# Fitting a nanobody to translation initiation factor IF-1

This site on translation initiation factor IF-1, from a Limisphaerales bacterium, mixes lysines and arginines with exposed aromatic and aliphatic side chains. A binder has to cover the greasy patches without stranding the charges beside them.

Target sequence: MSPASKIMLEGTVVETLPNGTCLVELSNGHRLIGWWPKRVVRVDLKPGDRVQVEVKFFDLSHGKLIRKVE

Starting nanobody: QVQLVESGGGLAKPGGSLRLSCVATGTDVSDNYVGWYRQAPGKDRELVAEISFFGGTDYADSVKGRFTISRDDAKNAVYLQMSDLKSEDTAVYYCNIDVLVTVGGDYDPVDYWGQGTRVTVSS

The predicted pose of the binder on its target:
Amino acid sequence: MSPASKIMLEGTVVETLPNGTCLVELSNGHRLIGWWPKRVVRVDLKPGDRVQVEVKFFDLSHGKLIRKVE
Amino acid sequence: QVQLVESGGGLAKPGGSLRLSCVATGTDVSDNYVGWYRQAPGKDRELVAEISFFGGTDYADSVKGRFTISRDDAKNAVYLQMSDLKSEDTAVYYCNIDVLVTVGGDYDPVDYWGQGTRVTVSS
Repeated sequence: MSPASKIMLEGTVVETLPNGTCLVELSNGHRLIGWWPKRVVRVDLKPGDRVQVEVKFFDLSHGKLIRKVE
Repeated sequence: QVQLVESGGGLAKPGGSLRLSCVATGTDVSDNYVGWYRQAPGKDRELVAEISFFGGTDYADSVKGRFTISRDDAKNAVYLQMSDLKSEDTAVYYCNIDVLVTVGGDYDPVDYWGQGTRVTVSS
């Protein structure tokens, strides 16, 4: 089975958004909307926090939040 | 536990249509990336179509304009409408869901696969 179409990236929370998503900036300056799955307990995020996101090549504007990183 | 059940495969003639279904339990299709893959005899598995958690879609070049992926959140199902079928579409079709799960404290993305449903296109 091949999950090769997904990329794991690290970025910085720029802003939290009203619907529980957040704006994440990658090291190259690209920004995407990070999204917590509804069925998991969310980790509180704030501007400046580092996060790991899963991104699919076909949509670089959004990503699934995986975790807050140190 | 996440489970996926595919159905709708079968025998079709060239130019015909089939609709594949993938019903999920243990997670929501609207919360995850969901895809259809296929594997023909003697070939590697390939991505056919994918739908993101916010509704964006993508397709392999070989199926663009002929196949449509869709999602029904109320039924927790993802579909592949296949039209204008060709012999090269003959394969086992697998549903895939990429789910954030936890065991022992940390979340990791895990791929779940169905058992597959066979599509045969022949004259």

Numbering runs sequentially along each chain, not by an antibody scheme. All structures and binding outcomes here come from computation, not experiment. Each mutant is built on, and compared with, the best so far: the working design.

## 1. Y33R

In CDR1, Y33 lies against target K56 and K64. Swapping it for arginine gives a predicted loss. No reliable pose emerges, perhaps because the lysines lose an aromatic partner and face another positive charge.

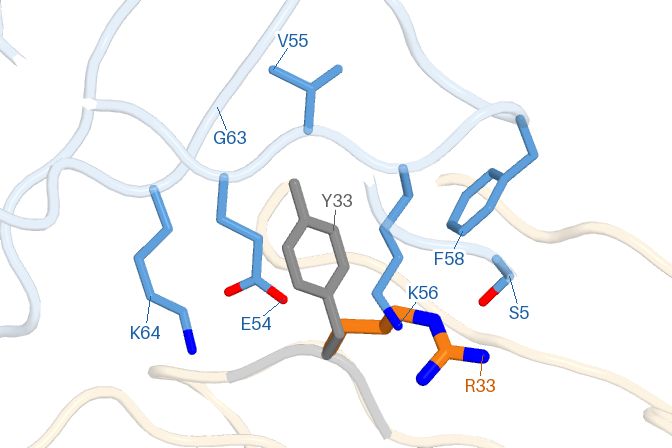
Y33R is overlaid on the earlier pose near target K56 and K64, with the old side chain gray, the new orange and the target blue. These views use one predicted model apiece and draw its polar contacts as dashes; the text counts only contacts that most of the models share.

## 2. D28Y

CDR1's D28 forms a salt bridge with target R39. The tyrosine mutant ranks lower. Its placement is uncertain, and the missing charge pair is a plausible cause.

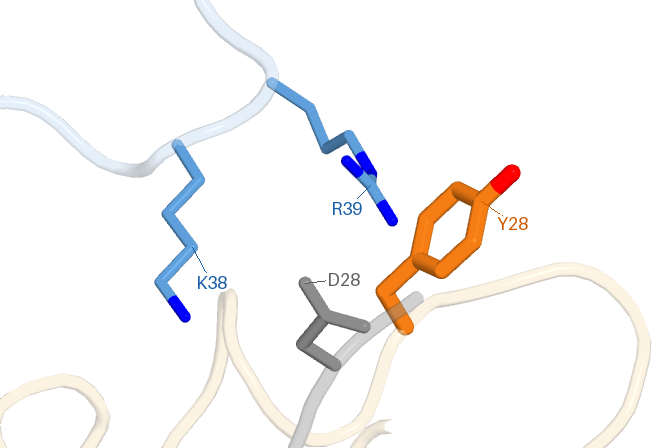
D28Y is shown beside target K38 and R39.

## 3. D98W

D98 in CDR3 pairs with target K6 and K64 and makes a backbone hydrogen bond to K64, though it sits near the like-charged target E54. With tryptophan, the modelled interface deteriorates. The pose is unresolved; a bulky neutral ring probably cannot replace an acid serving two lysines.

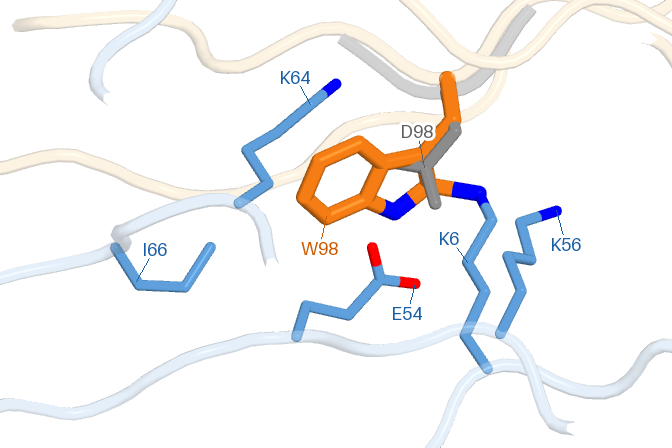
D98W appears among target K6, E54 and K64.

## 4. D28I/P109H

These swaps replace the partner of target R39 and a CDR3 proline resting on target M8 and I66. The pair comes out behind in the prediction. Without a dependable pose, either could be responsible.

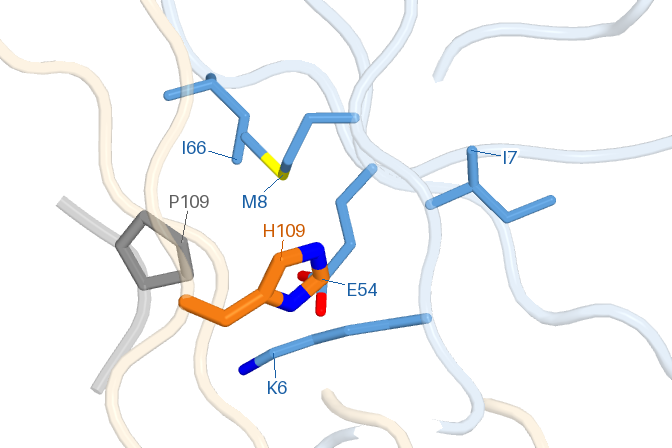
P109H is overlaid on the earlier pose near target M8 and I66.

## 5. E50L/G56Q

In CDR2, E50 pairs with target K56 and leans on target F58, which G56 only grazes. Changing both is predicted to weaken binding. No convincing pose remains to distinguish lost charge from added bulk.

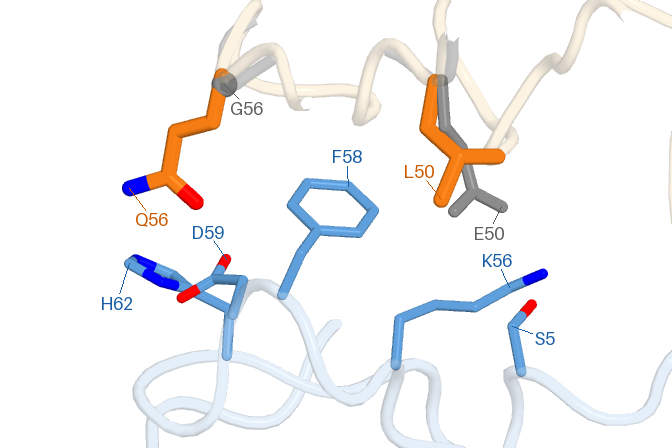
E50L/G56Q is overlaid on the earlier pose near target K56 and F58.

## 6. Y33S/E50W/G56W/T57M

Y33 and E50 both meet target K56, while G56 and T57 brush target F58. This mutant ranks lower. It docks without confidence, possibly because K56 loses both partners as CDR2 grows bulkier.

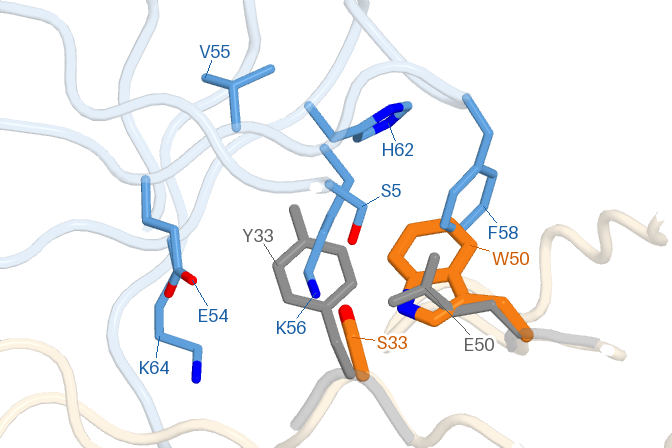
Y33S and E50W are overlaid on the earlier pose near target K56 and F58.

## 7. Y33N

Asparagine replaces the ring lying against target K56 and K64. The result is a predicted loss, with no trustworthy pose. Since a neutral residue fares poorly as well as arginine, the ring itself probably matters.

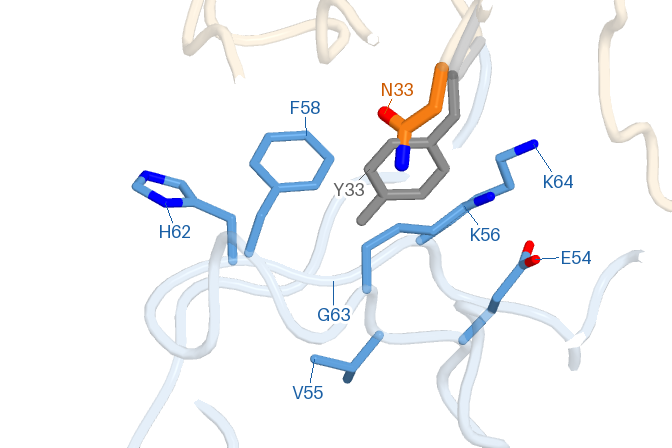
Y33N is overlaid on the earlier pose near target K56 and K64.

## 8. T102I

T102 in CDR3 has no consistent contact with the target. With isoleucine, the modelled interface improves, and this becomes the working design. I102 makes no lasting contact either, although nanobody D111 and W113 now rest on target P3. The contacts offer no direct explanation.

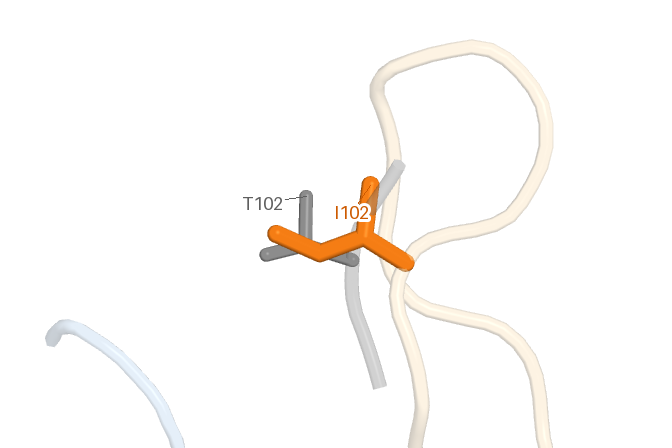
T102I is shown with no target residue close enough to draw.

## 9. D28E/D31I/F53D/D58N

D28 now only skims target K38 and R39, while D31 contacts target W35, P37 and K38, hydrogen-bonding to the K38 backbone. In CDR2, F53 covers target W35 and K64, and D58 meets target F58. The predicted loss is large. No firm pose survives; putting an acid against W35 and losing D31's hydrogen bond are both suspects.

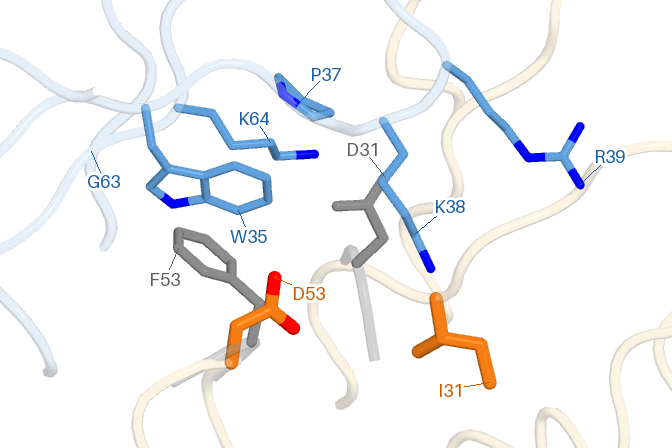
D31I and F53D are overlaid on the earlier pose near target W35, P37 and K38.

## 10. E50L/F53L

Leucines replace the acid paired with target K56 and the ring on target W35 and K64. The mutant comes out ahead in the prediction and is carried forward. L50 keeps target F58 but gives up the salt bridge, L53 keeps W35, and Y33 gains a hydrogen bond to target D59. This comparison alone cannot say which swap helps.

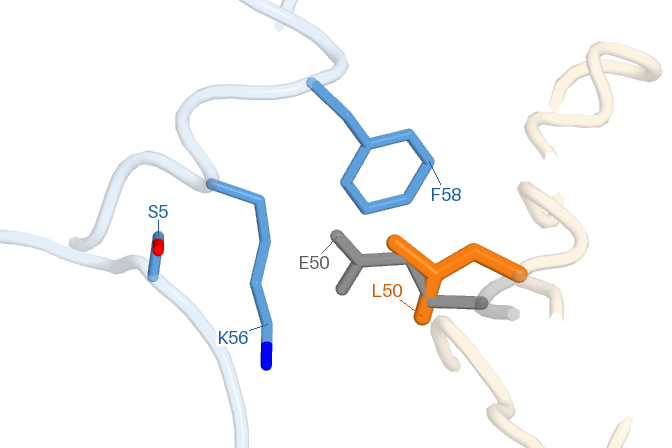
E50L is shown beside target K56 and F58.

## 11. T27Y

T27 in CDR1 hardly reaches target R39. Tyrosine here is predicted to weaken binding. The ring does settle on R39, but D31 loses its contact with target P37 and its hydrogen bond to the target K38 backbone, despite gaining a K38 salt bridge. The new packing seems to cost the loop its fit.

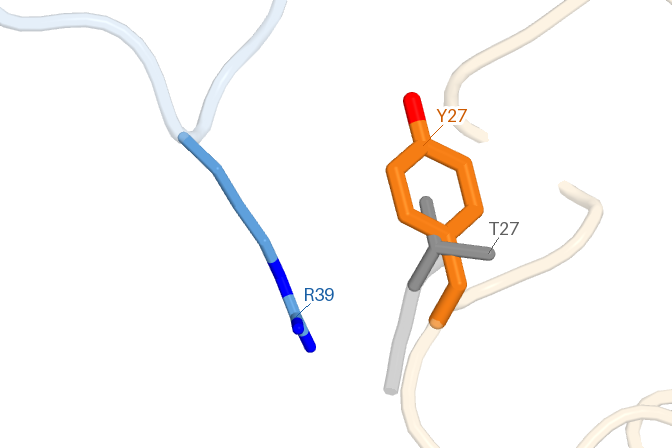
T27Y is shown beside target R39.

## 12. D28Q/D106Q/P109N/D111Q

D28 skims target K38 and R39. In CDR3, D106 and D111 pair with target R67 and K6 respectively, and P109 rests on target M8 and E54. The modelled interface deteriorates sharply. N109 hydrogen-bonds to E54, but none of the glutamines holds a contact, so the lost salt bridges probably contribute.

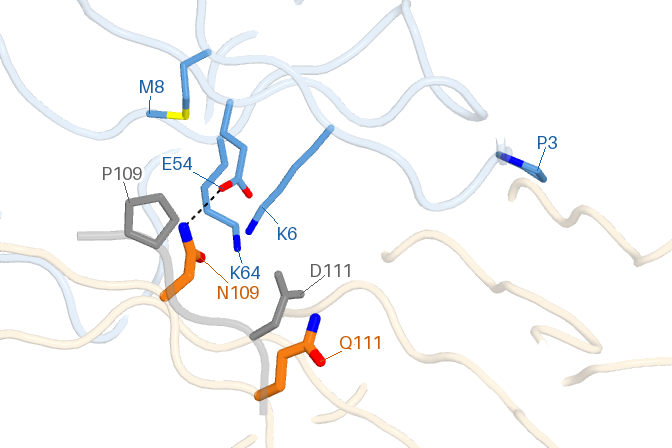
P109N and D111Q appear near target K6, M8 and E54.

## 13. L50E

L50 rests on target F58. Returning it to glutamate brings a predicted gain and a new working design. E50 keeps F58 and recovers the salt bridge to target K56, so it apparently suits both neighbours. This also isolates F53L, now the only difference from mutant 8, as the helpful swap in mutant 10.

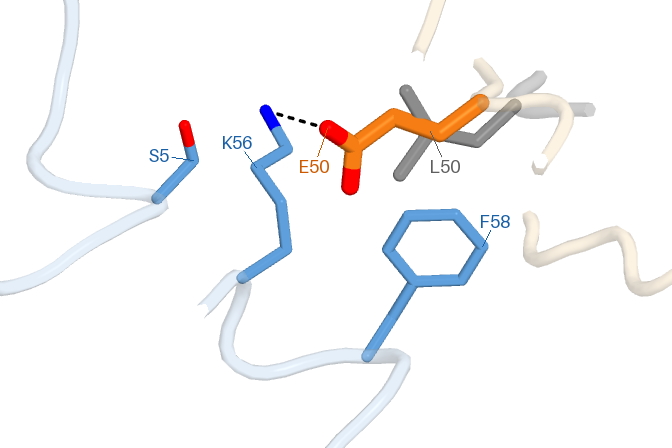
L50E is shown beside target K56 and F58.

## 14. F54Y/D58H/D98E/Y107D

F54 covers target W35 and H62, D58 meets target F58, and D98 bridges target K6 and K64. CDR3's Y107 lies on target V40 and hydrogen-bonds to target V41 and R67. The mutant ranks far lower. The pose shifts: Y54 gains a hydrogen bond to target D59 as Y33 loses its own, and D107 keeps only the backbone bond to R67. E98 retains both salt bridges, so the trouble may lie elsewhere.

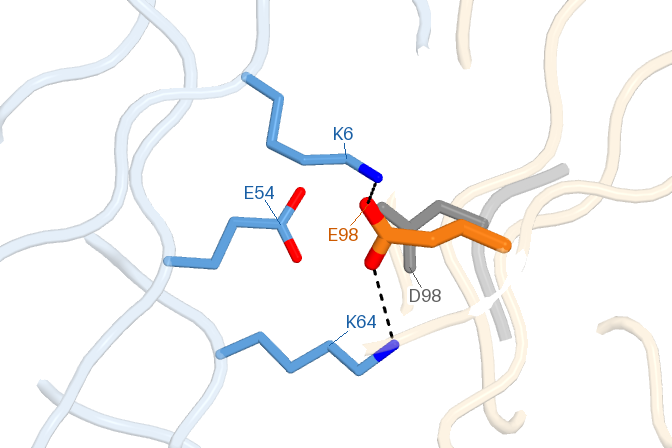
D98E appears among target K6, E54 and K64.

## 15. S30D/D98E/G105R/Y107N

S30 in CDR1 and G105 in CDR3 have no regular partners; D98 bridges target K6 and K64, and Y107 contacts target V40, V41 and R67. Together the swaps are predicted to strengthen binding, and all are kept.

N107 hydrogen-bonds to the backbone of target V41 and I66 while retaining the R67 bond, and I102 now lies on V40 and V41. E98 holds both lysines, whereas D30 and R105 merely graze the target. The smaller amide may let CDR3 sit closer, but no swap is isolated.

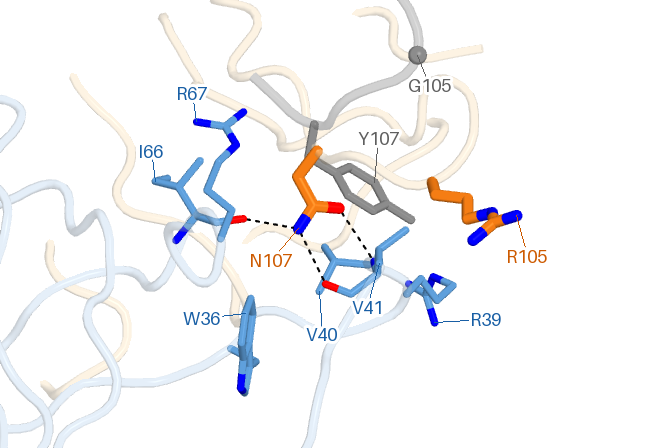
Y107N and G105R appear near target V40, V41, I66 and R67.

## 16. D111H

D111 forms a salt bridge with target K6. Histidine comes out behind in the prediction. It still hydrogen-bonds to K6, probably a poor substitute for a full charge, and P109 loses touch with target I66.

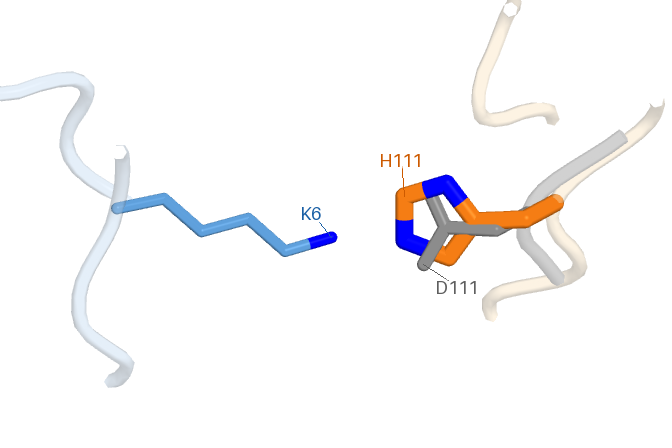
D111H is shown beside target K6.

## 17. Y33Q/F54I/E98D/N107F

Y33 contacts target K56, F58 and D59; F54 covers target W35 and H62. E98 bridges target K6 and K64, and N107 bonds to the target backbone. A large predicted loss follows. The pose is undetermined, plausibly because two rings and the asparagine's hydrogen bonds go at once.

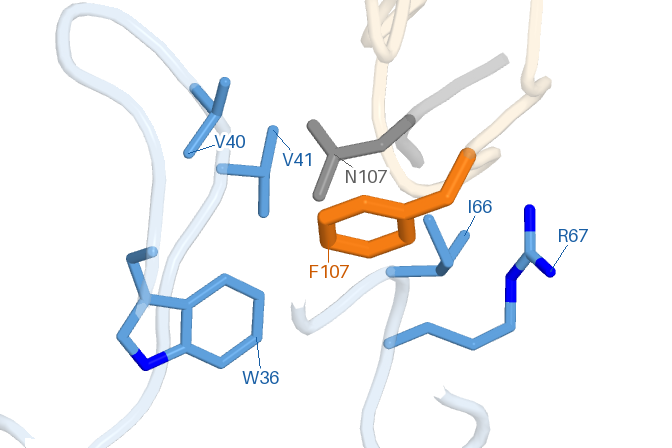
N107F is overlaid on the earlier pose near target V41, I66 and R67.

## 18. D58R

Nanobody D58 rests on target F58. The arginine mutant ranks lower. It keeps that contact, while framework D44 loses a hydrogen bond to target M1. The contacts explain little, though extra positive charge may suit this basic surface poorly.

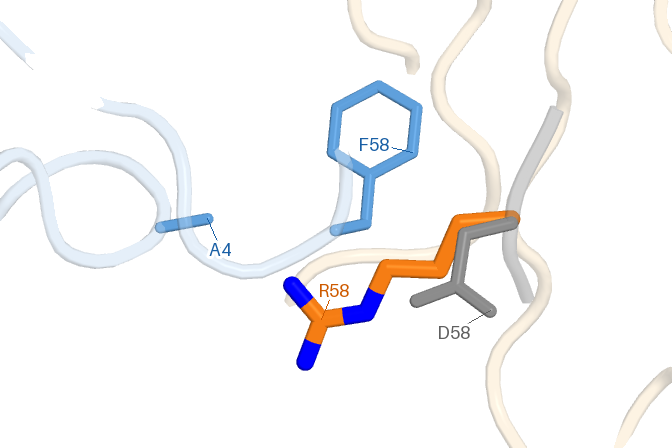
D58R is shown beside target A4 and F58.

## What the target asks of a binder

The best design is mutant 15, carrying S30D/F53L/D98E/T102I/G105R/Y107N. It ranks far above the start, with a confidently modelled interface.

Final nanobody: QVQLVESGGGLAKPGGSLRLSCVATGTDVDDNYVGWYRQAPGKDRELVAEISLFGGTDYADSVKGRFTISRDDAKNAVYLQMSDLKSEDTAVYYCNIEVLVIVGRDNDPVDYWGQGTRVTVSS

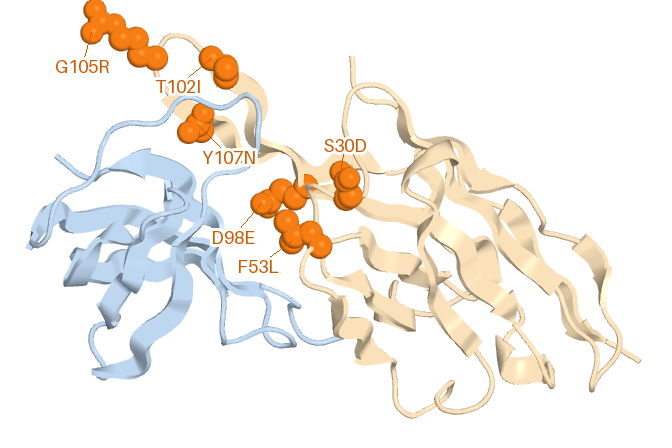
The final complex has the target in pale blue, the nanobody in pale orange and the changed side chains as orange spheres.

The predictions favor acids facing the target's basic residues: D28 at R39, E50 at K56, an acid at 98 between K6 and K64, and D111 at K6. D106 also pairs with target R67, though it is never tested alone.

Between these charges, they favor the Y33 ring against target K56, F58 and D59, and leucine at 53 on target W35. Isoleucine is preferred to threonine at 102 and ends up on target V40 and V41. The best model also places F54 on target W35 and H62, L100 on target P37, V40 and I66, and D31 and N107 against the target backbone, though their individual worth is unproven.

The predictions argue against removing the ring at 33, neutralizing the acids at 28, 50, 98 or 111, putting arginine at 58, or adding tyrosine at 27, where a new contact comes at a neighbour's expense.